Researcher: The target is the probable 2-phosphosulfolactate phosphatase of Thermoplasma volcanium: MIRIADGRKEENWSSINIIIDIFRSTTTIPVILSRGARYIVPFKDVTSALNFKRKNKNVVLIGEKYGIKPPFFDYDNSPAQIINADLEGKIIAFTSTNGMYVLSRIKRGRILFSSLVNMSATIKKVKGKDDILVVPSNRPIGKAVEDNIFAEMLKLALEGKNYDREILVNRIRETKENTVVSISTQDLEICLKLDLLDCVPEYIEGKIVNDP

The starting design is a 63-residue minibinder: MDQKEFLELYKKFYELISENEDNPASFAFFIALDDSDDPEELEKLYEKFKKVLENGDSVYLKR

Predicted structure:
Amino acid sequence: MIRIADGRKEENWSSINIIIDIFRSTTTIPVILSRGARYIVPFKDVTSALNFKRKNKNVVLIGEKYGIKPPFFDYDNSPAQIINADLEGKIIAFTSTNGMYVLSRIKRGRILFSSLVNMSATIKKVKGKDDILVVPSNRPIGKAVEDNIFAEMLKLALEGKNYDREILVNRIRETKENTVVSISTQDLEICLKLDLLDCVPEYIEGKIVNDP
Amino acid sequence: MDQKEFLELYKKFYELISENEDNPASFAFFIALDDSDDPEELEKLYEKFKKVLENGDSVYLKR
């Protein structure tokens, strides 16, 4: 059974939980891993991520608070900044307002990260699996329309039903005008690239890893 | 202050710290900023940081 539930309210997790935060965290995470990062360590807050870097070698800080790159961070939560970065062998300390909060709430099951950039790879990875929850992260201030549009598209695709990809992608593009924090044109164009990547990041024992 | 004004001030503060990362006070103000969600406290911290930068004080005294 494939369900969609608000990541900020759900308490009944599935065997497989797919976090959706397409502007930007669940786009940035697969992009980070595609650039050769060893793994990502997620943090709930900026200070914890910074302290981790101060205590460990080969750490790159990537993230945002309120949509803004924090001081002392190496990169924003920005796929456009990262798509050409060389992260080979680096450990990424990562934080975001929405996706990492929702990650902290999931108490059982496998946890995967999906967006337009790895949609087909996500479908392939969970093909034939049962008990799937698609988890739009949303925002503290309300529903993230873009996340819910993608979540519905992914559910239809997992169910083998037809959907119009161009209409759904264009609806997502139009949500840019209504976000609290603007998304740059460069970030938006990467977030909208259907199937740019084959990796399906998974959270395993405190680390987000490339598709094992 | 409303949510939009709070976020704009937060952004200004982040930007000012980022422009001055070599200044020893910047890290201390960053920690204080990250611990704060009170708009009145945020505004006071921001004005204090600007004064520290403008005065040319050795900012390690302002932790």

Where do they meet?

Modeller: The target offers a helix bearing V46, T47, L50 and R54, and a loop running from K65 to F72. The binder's first helix follows that loop through F6, L7, Y10, K11, Y14 and I17, with E21 just beyond. Its second helix presents F27, F30, I31 and D34 to the target helix and parts of the loop. All structures and outcomes here come from comparing computed models, not from measurement.

Researcher: What affinity change is expected from Q3F with S18Q?

Modeller: None to speak of. Binder S18 only grazes target P71, whereas the longer Q18 rests on it and hydrogen bonds to the target's K69 backbone. Position 3 has no lasting contact either way. The extra bond brings no evident benefit, and the start remains the working design.

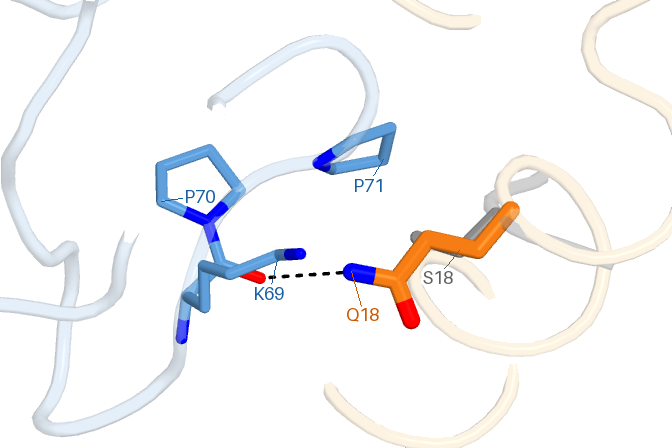
S18Q beside target K69, P70 and P71, with the old side chain gray, the new one orange and target residues blue. Throughout, dashed lines are the polar contacts of just the one model drawn; the text counts only contacts that most of the models share.

Researcher: Does predicted binding survive Y14W and S18L intact?

Modeller: No, it weakens greatly. Binder Y14 lies against target K65, I68, K69, P70 and P71, and the mutant cannot be placed reliably. Tryptophan may be too bulky for that stretch of loop, though L18 could share the blame.

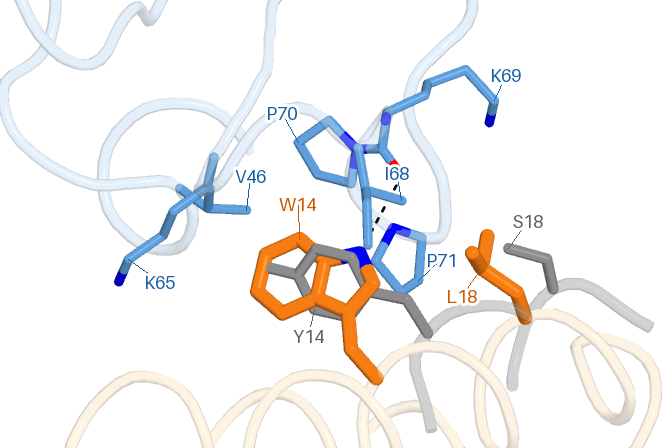
Y14W and S18L near target K65, I68, P70 and P71.

Researcher: Does combining Q3F, L7I and S18Q enhance modelled affinity over the working design?

Modeller: No, it is comparable. F3 reaches target I141, I7 keeps leucine's contact with target Y66, and Q18 again bonds to the target's K69 backbone. Binder Y10 and D34 lose their polar links to target K65, perhaps offsetting those gains. Nothing is kept.

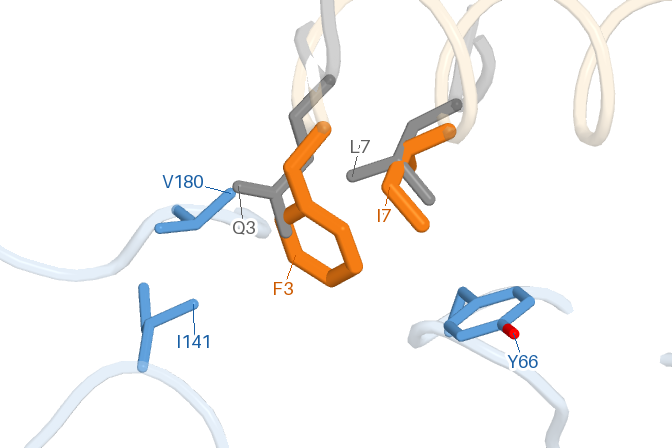
L7I and Q3F with target Y66, I141 and V180.

Researcher: If S26V and F30K were made, would binding suffer?

Modeller: Yes, severely, by prediction, and no dependable complex emerges. Binder S26 only brushes target F72, but F30 sits in a hydrophobic patch of target V46, L50, P70, P71 and F72. Burying a charged lysine there is the likelier problem.

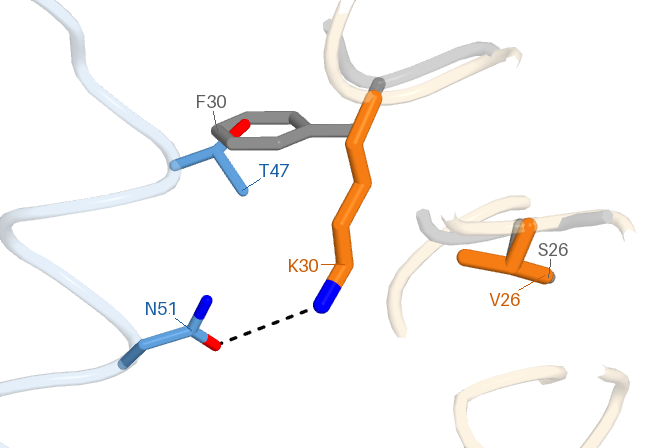
F30K and S26V near target T47 and N51, with the old binder laid onto the new pose.

Researcher: How is affinity expected to change with Y10F, E21P and F27W?

Modeller: Hardly at all, so the working design stands. F10 still touches target K65 and Y66, without the hydrogen bond to K65. P21 gives up glutamate's bond to the target's F72 backbone, and W27 keeps target L50 and R54 but leaves F72. New hydrogen bonds from binder D34 and D37 may compensate.

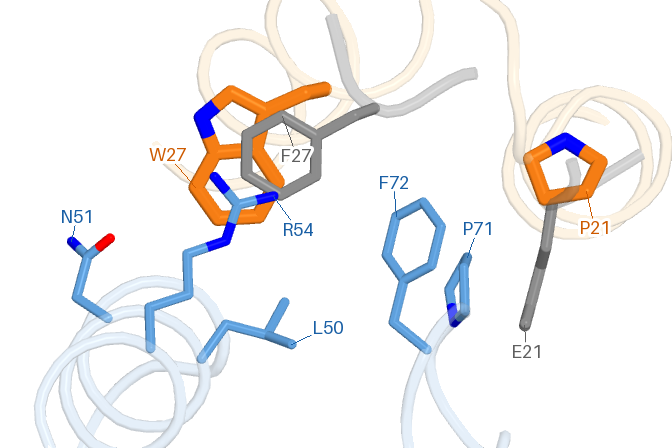
F27W and E21P with target L50, R54 and F72.

Researcher: Does binding withstand F27M, I31F and D34I?

Modeller: No, predicted binding falls sharply, leaving the binder's placement uncertain. All three positions face the target helix. Isoleucine cannot reproduce D34's hydrogen bond to target T47 or its salt bridge with target K65, a plausible cost that cannot be separated from the other replacements.

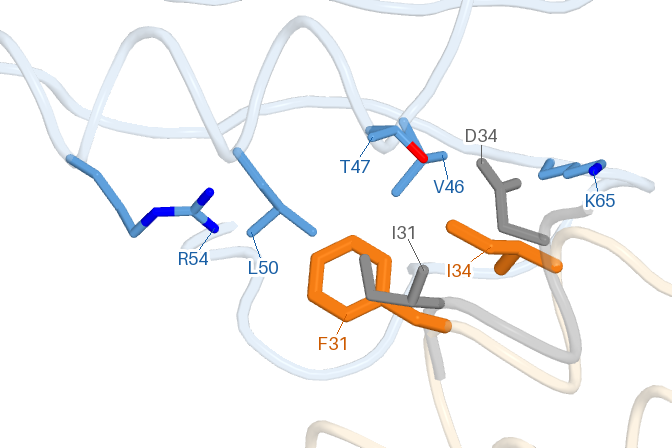
D34I and I31F near target V46, T47 and K65.

Researcher: Does the L7W, Y14M, E21M mutant show higher computed affinity?

Modeller: No, much lower, with no trustworthy arrangement to inspect. It removes the binder's Y14 ring from the target loop, drops the carboxylate that bonds to target F72, and adds bulk beside target Y66. Any of these could matter.

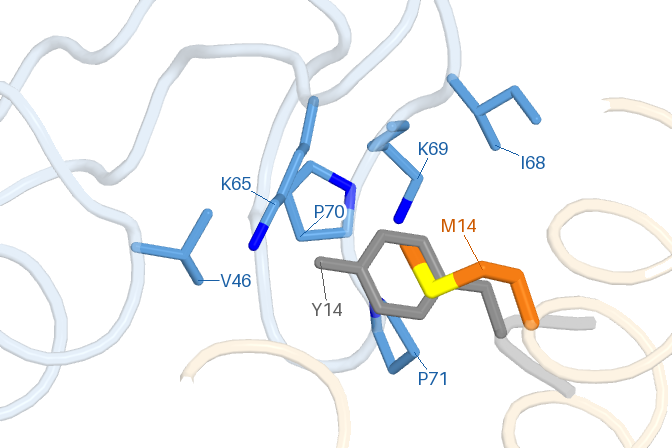
Y14M with target K65, I68, P70 and P71.

Researcher: Would Y10F, E21W and F27Y hurt binding?

Modeller: Yes, it is predicted to suffer. Y27 gains hydrogen bonds to target N51 and R54, but F10 and W21 lose those to target K65 and F72. Binder positions 17, 27 and 30 also part from target F72, although W21 touches it. The new polar contacts may not repay that lost packing.

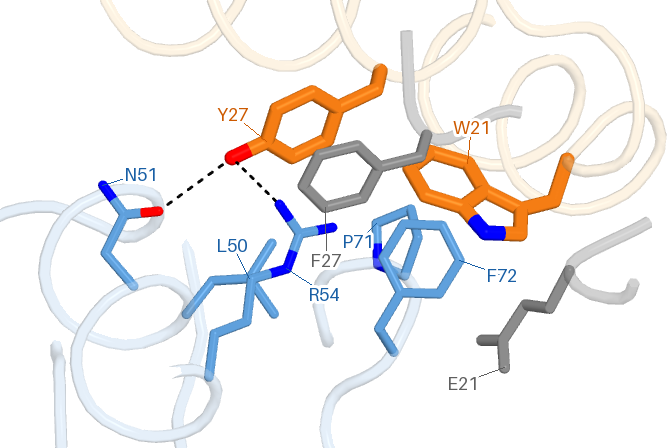
F27Y and E21W with target N51, R54 and F72.

Researcher: What is the expected affinity change for L7I, S18Q and F30L?

Modeller: An increase, and this becomes the working design. L30 keeps target V46, P71 and F72, exchanging L50 and P70 for T47. Q18 lies against target P71 and F72 and bonds to the F72 backbone, which binder E21 releases. I7 shifts from target Y66 to I68. Since L7I and S18Q make little difference alongside Q3F, the smaller leucine probably contributes, perhaps by letting the binder settle differently.

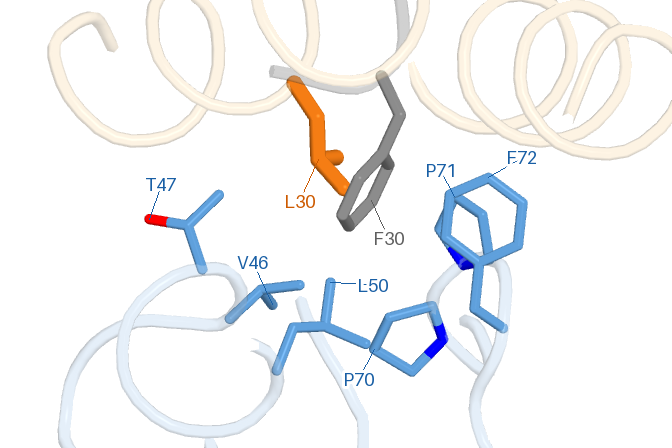
F30L among target V46, T47, P71 and F72.

Researcher: Does that design's binding survive Y14E, L30Y and I31L?

Modeller: No, it is modelled as far weaker, without a credible bound structure. Glutamate puts a charge where the binder's Y14 ring covers the target loop, and tyrosine brings bulk and a hydroxyl toward target V46 and P71. Both look unsuitable, while the part played by I31L is unknown.

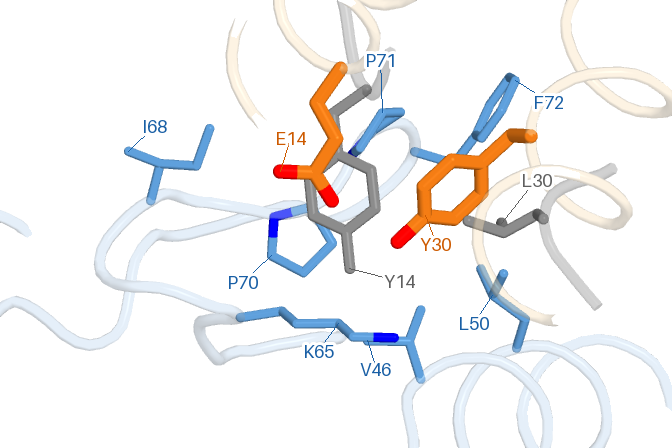
L30Y and Y14E near target V46, I68, P71 and F72.

Researcher: Do Y10S, F27Q and L30W enhance predicted affinity?

Modeller: No, they diminish it greatly, and the docking is unresolved. The binder loses the Y10 ring from target K65, Y66 and I68, and the F27 ring from target T47, L50 and R54. Tryptophan may also overfill leucine's space.

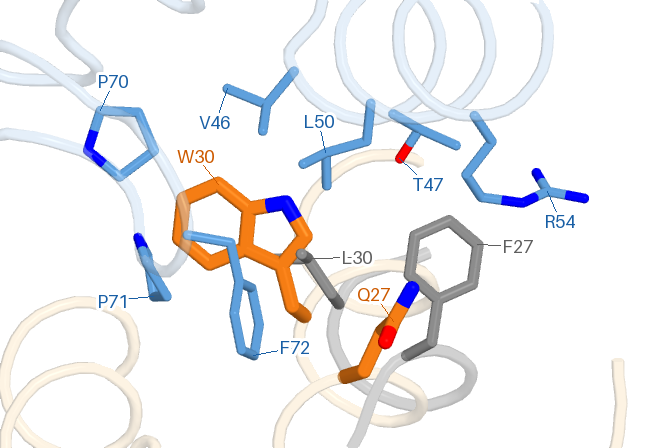
L30W and F27Q with target V46, T47, L50 and R54.

Researcher: If K11Y, Y14V and D34S were made, would binding suffer?

Modeller: Yes, heavily, in the prediction. Y11 keeps target I68 and adds packing and a backbone hydrogen bond at target Y66. However, V14 reaches only target I68 and P71, and S34 loses aspartate's hydrogen bonds to target V46 and T47. The losses at the shortened side chains seem to outweigh the gain.

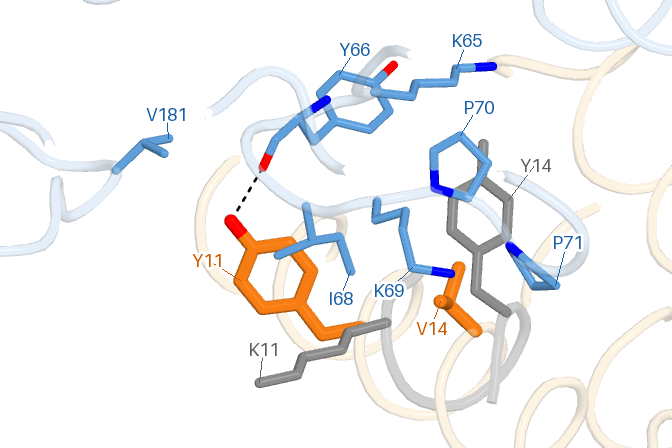
Y14V and K11Y with target Y66, I68 and P71.

Researcher: What should we expect of affinity with Y10L, Q18M and D34W?

Modeller: A large predicted decrease, with no reliable contacts to read. Methionine cannot replace Q18's hydrogen bond to target F72. Binder D34 bonds to backbone at the start of the target helix, a setting that generally suits aspartate and probably not tryptophan. Losing the binder's Y10 ring may add to the damage.

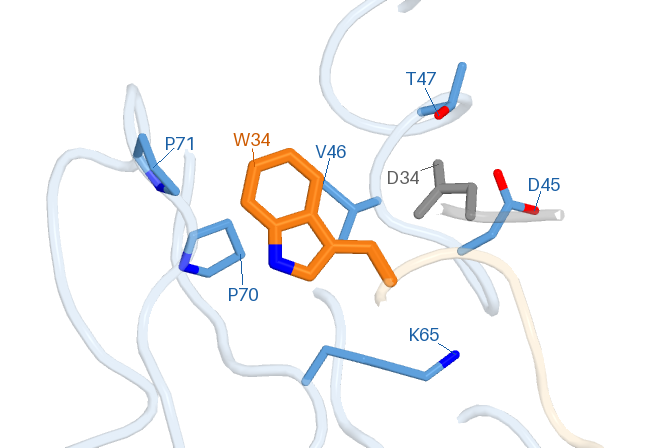
D34W near target D45, V46 and T47.

Researcher: Does binding stay intact with Y14W, E21F and D34N?

Modeller: No, computed binding drops steeply and the binder finds no convincing position. Y14W again appears in a poor mutant, but never alone. Asparagine would relieve the like-charge pairing of binder D34 with target D45, yet any such benefit fails to rescue this combination.

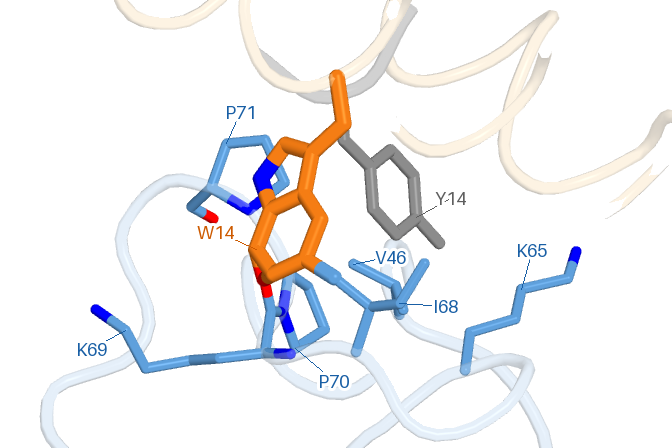
Y14W beside target K65, I68, P70 and P71.

Researcher: Is the F6Y, E21W, D37A mutant predicted to bind more tightly?

Modeller: No, far more weakly, and its geometry is uncertain. In the working design, F6 leans on target Y66, D37 just skims it, and E21 touches target F72. These modest contacts do not explain so large a loss.

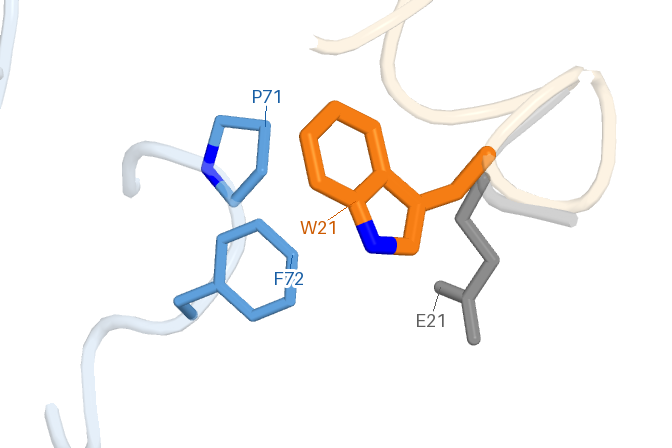
E21W near target P71 and F72, with the old binder laid onto the new pose.

Researcher: Would binding suffer under K11F, Q18V and D37Y?

Modeller: Yes, a large loss is predicted, with no well-defined complex. Valine cannot make Q18's side-chain bond to target F72, and the new rings might crowd target I68 and Y66. The individual effects are unresolved.

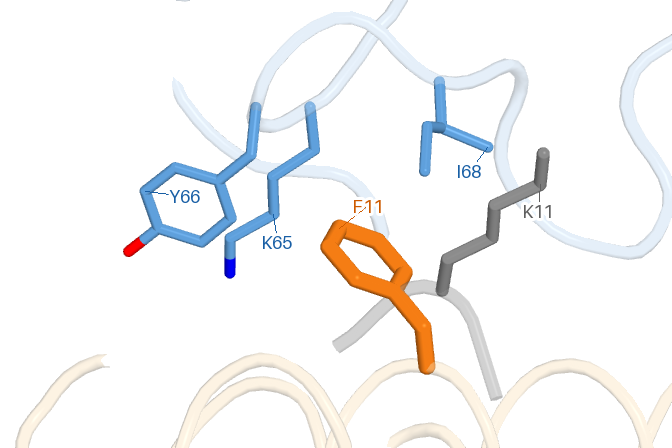
K11F with target K65, Y66 and I68.

Researcher: What affinity change is expected for I7Y with L30F?

Modeller: A large decrease. F30 resumes its original contacts, regaining target L50 and P70 but leaving T47, while Y7 moves from target I68 to Y66 and V180. Binder Q18 switches its bond from target F72 to K69. This fits the idea that leucine allows better seating, although Y7 may also be responsible.

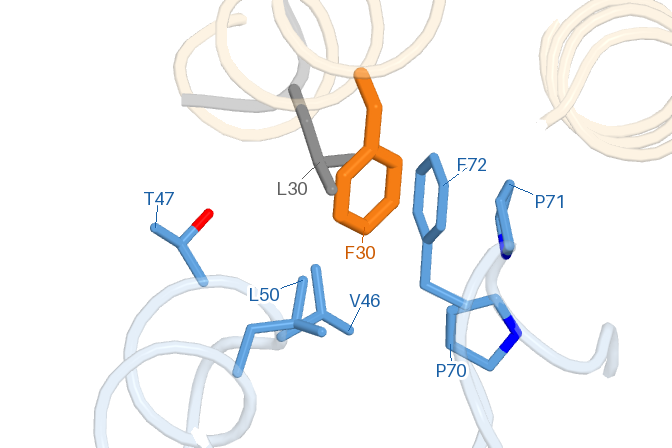
L30F among target V46, L50, P70, P71 and F72.

Researcher: Does binding survive Q3R and F27W intact?

Modeller: Yes, and it is predicted to improve slightly, so both join the working design. W27 keeps target T47 and L50 and trades R54 for N51. Position 3 swaps a faint touch on target I141 for one on Y66. The broader ring may cover the target helix better, though the earlier mutant containing F27W shows no net gain.

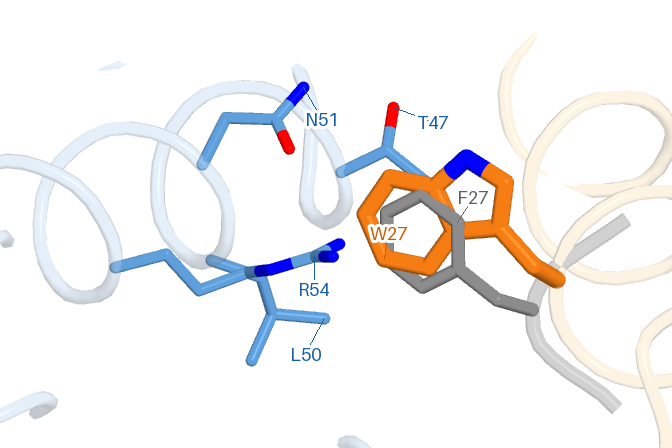
F27W against target T47, L50, N51 and R54.

Researcher: Do E21P, I31K and K62P enhance modelled affinity over that design?

Modeller: Yes, slightly, and all are carried forward. P21 still meets target F72, K31 still meets target T47, and position 62 has no steady contact before or after. Binder R3 now settles against target Y66, but the contacts do not clearly account for the gain.

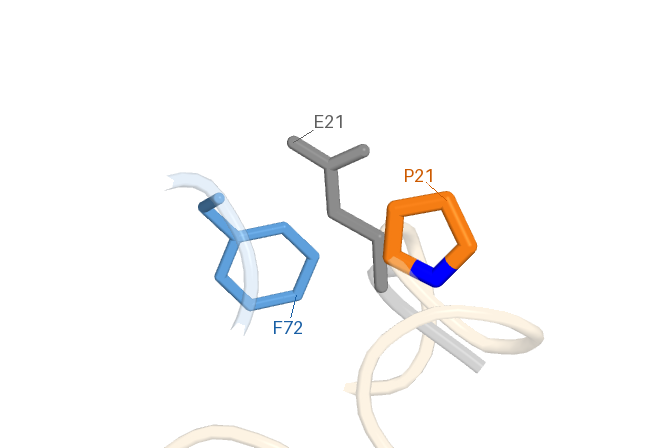
E21P beside target F72.

Researcher: Which design is best overall?

Modeller: The one carrying Q3R, L7I, S18Q, E21P, F27W, F30L, I31K and K62P. Its interface is confidently modelled, and it is predicted to bind far better than the start.

Its sequence is: MDRKEFIELYKKFYELIQENPDNPASWAFLKALDDSDDPEELEKLYEKFKKVLENGDSVYLPR

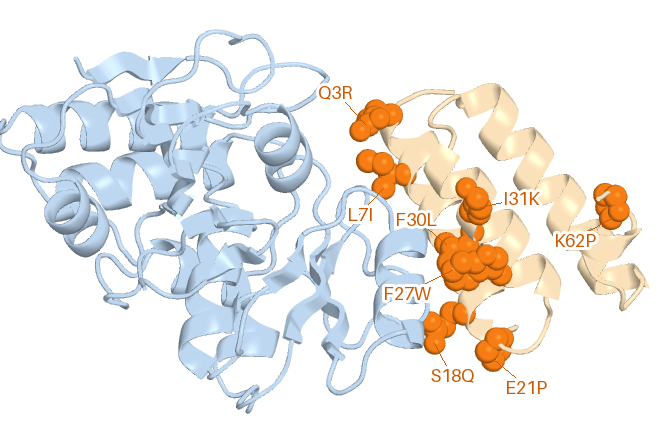
The final complex, with the target pale blue, the binder pale orange and side chains that differ from the start as orange spheres.

Researcher: What does this target want from a binder?

Modeller: Along the target loop, the predictions favor aromatic rings at binder positions 10 and 14. Y14 spans target K65, I68, P70 and P71, and every mutant replacing it fares far worse, whereas position 10 can take phenylalanine in one combination. Binder I17 and Q18 cover target P71 and F72, with glutamine adding a hydrogen bond to the backbone.

Against the target helix, they favor a broad aromatic at binder position 27, a medium-sized hydrophobic residue such as leucine at 30, and aspartate at 34 to bond with target V46 and T47, despite nearby D45.

They disfavor combinations that put charge or more bulk at binder position 30, strip the rings from 10 or 27, or replace Y14 or D34. Because the replacements all come in groups, these preferences are inferences. Extra hydrogen bonds alone do not ensure better predicted binding, so preserve the packing around the target's prolines and F72 when adding them.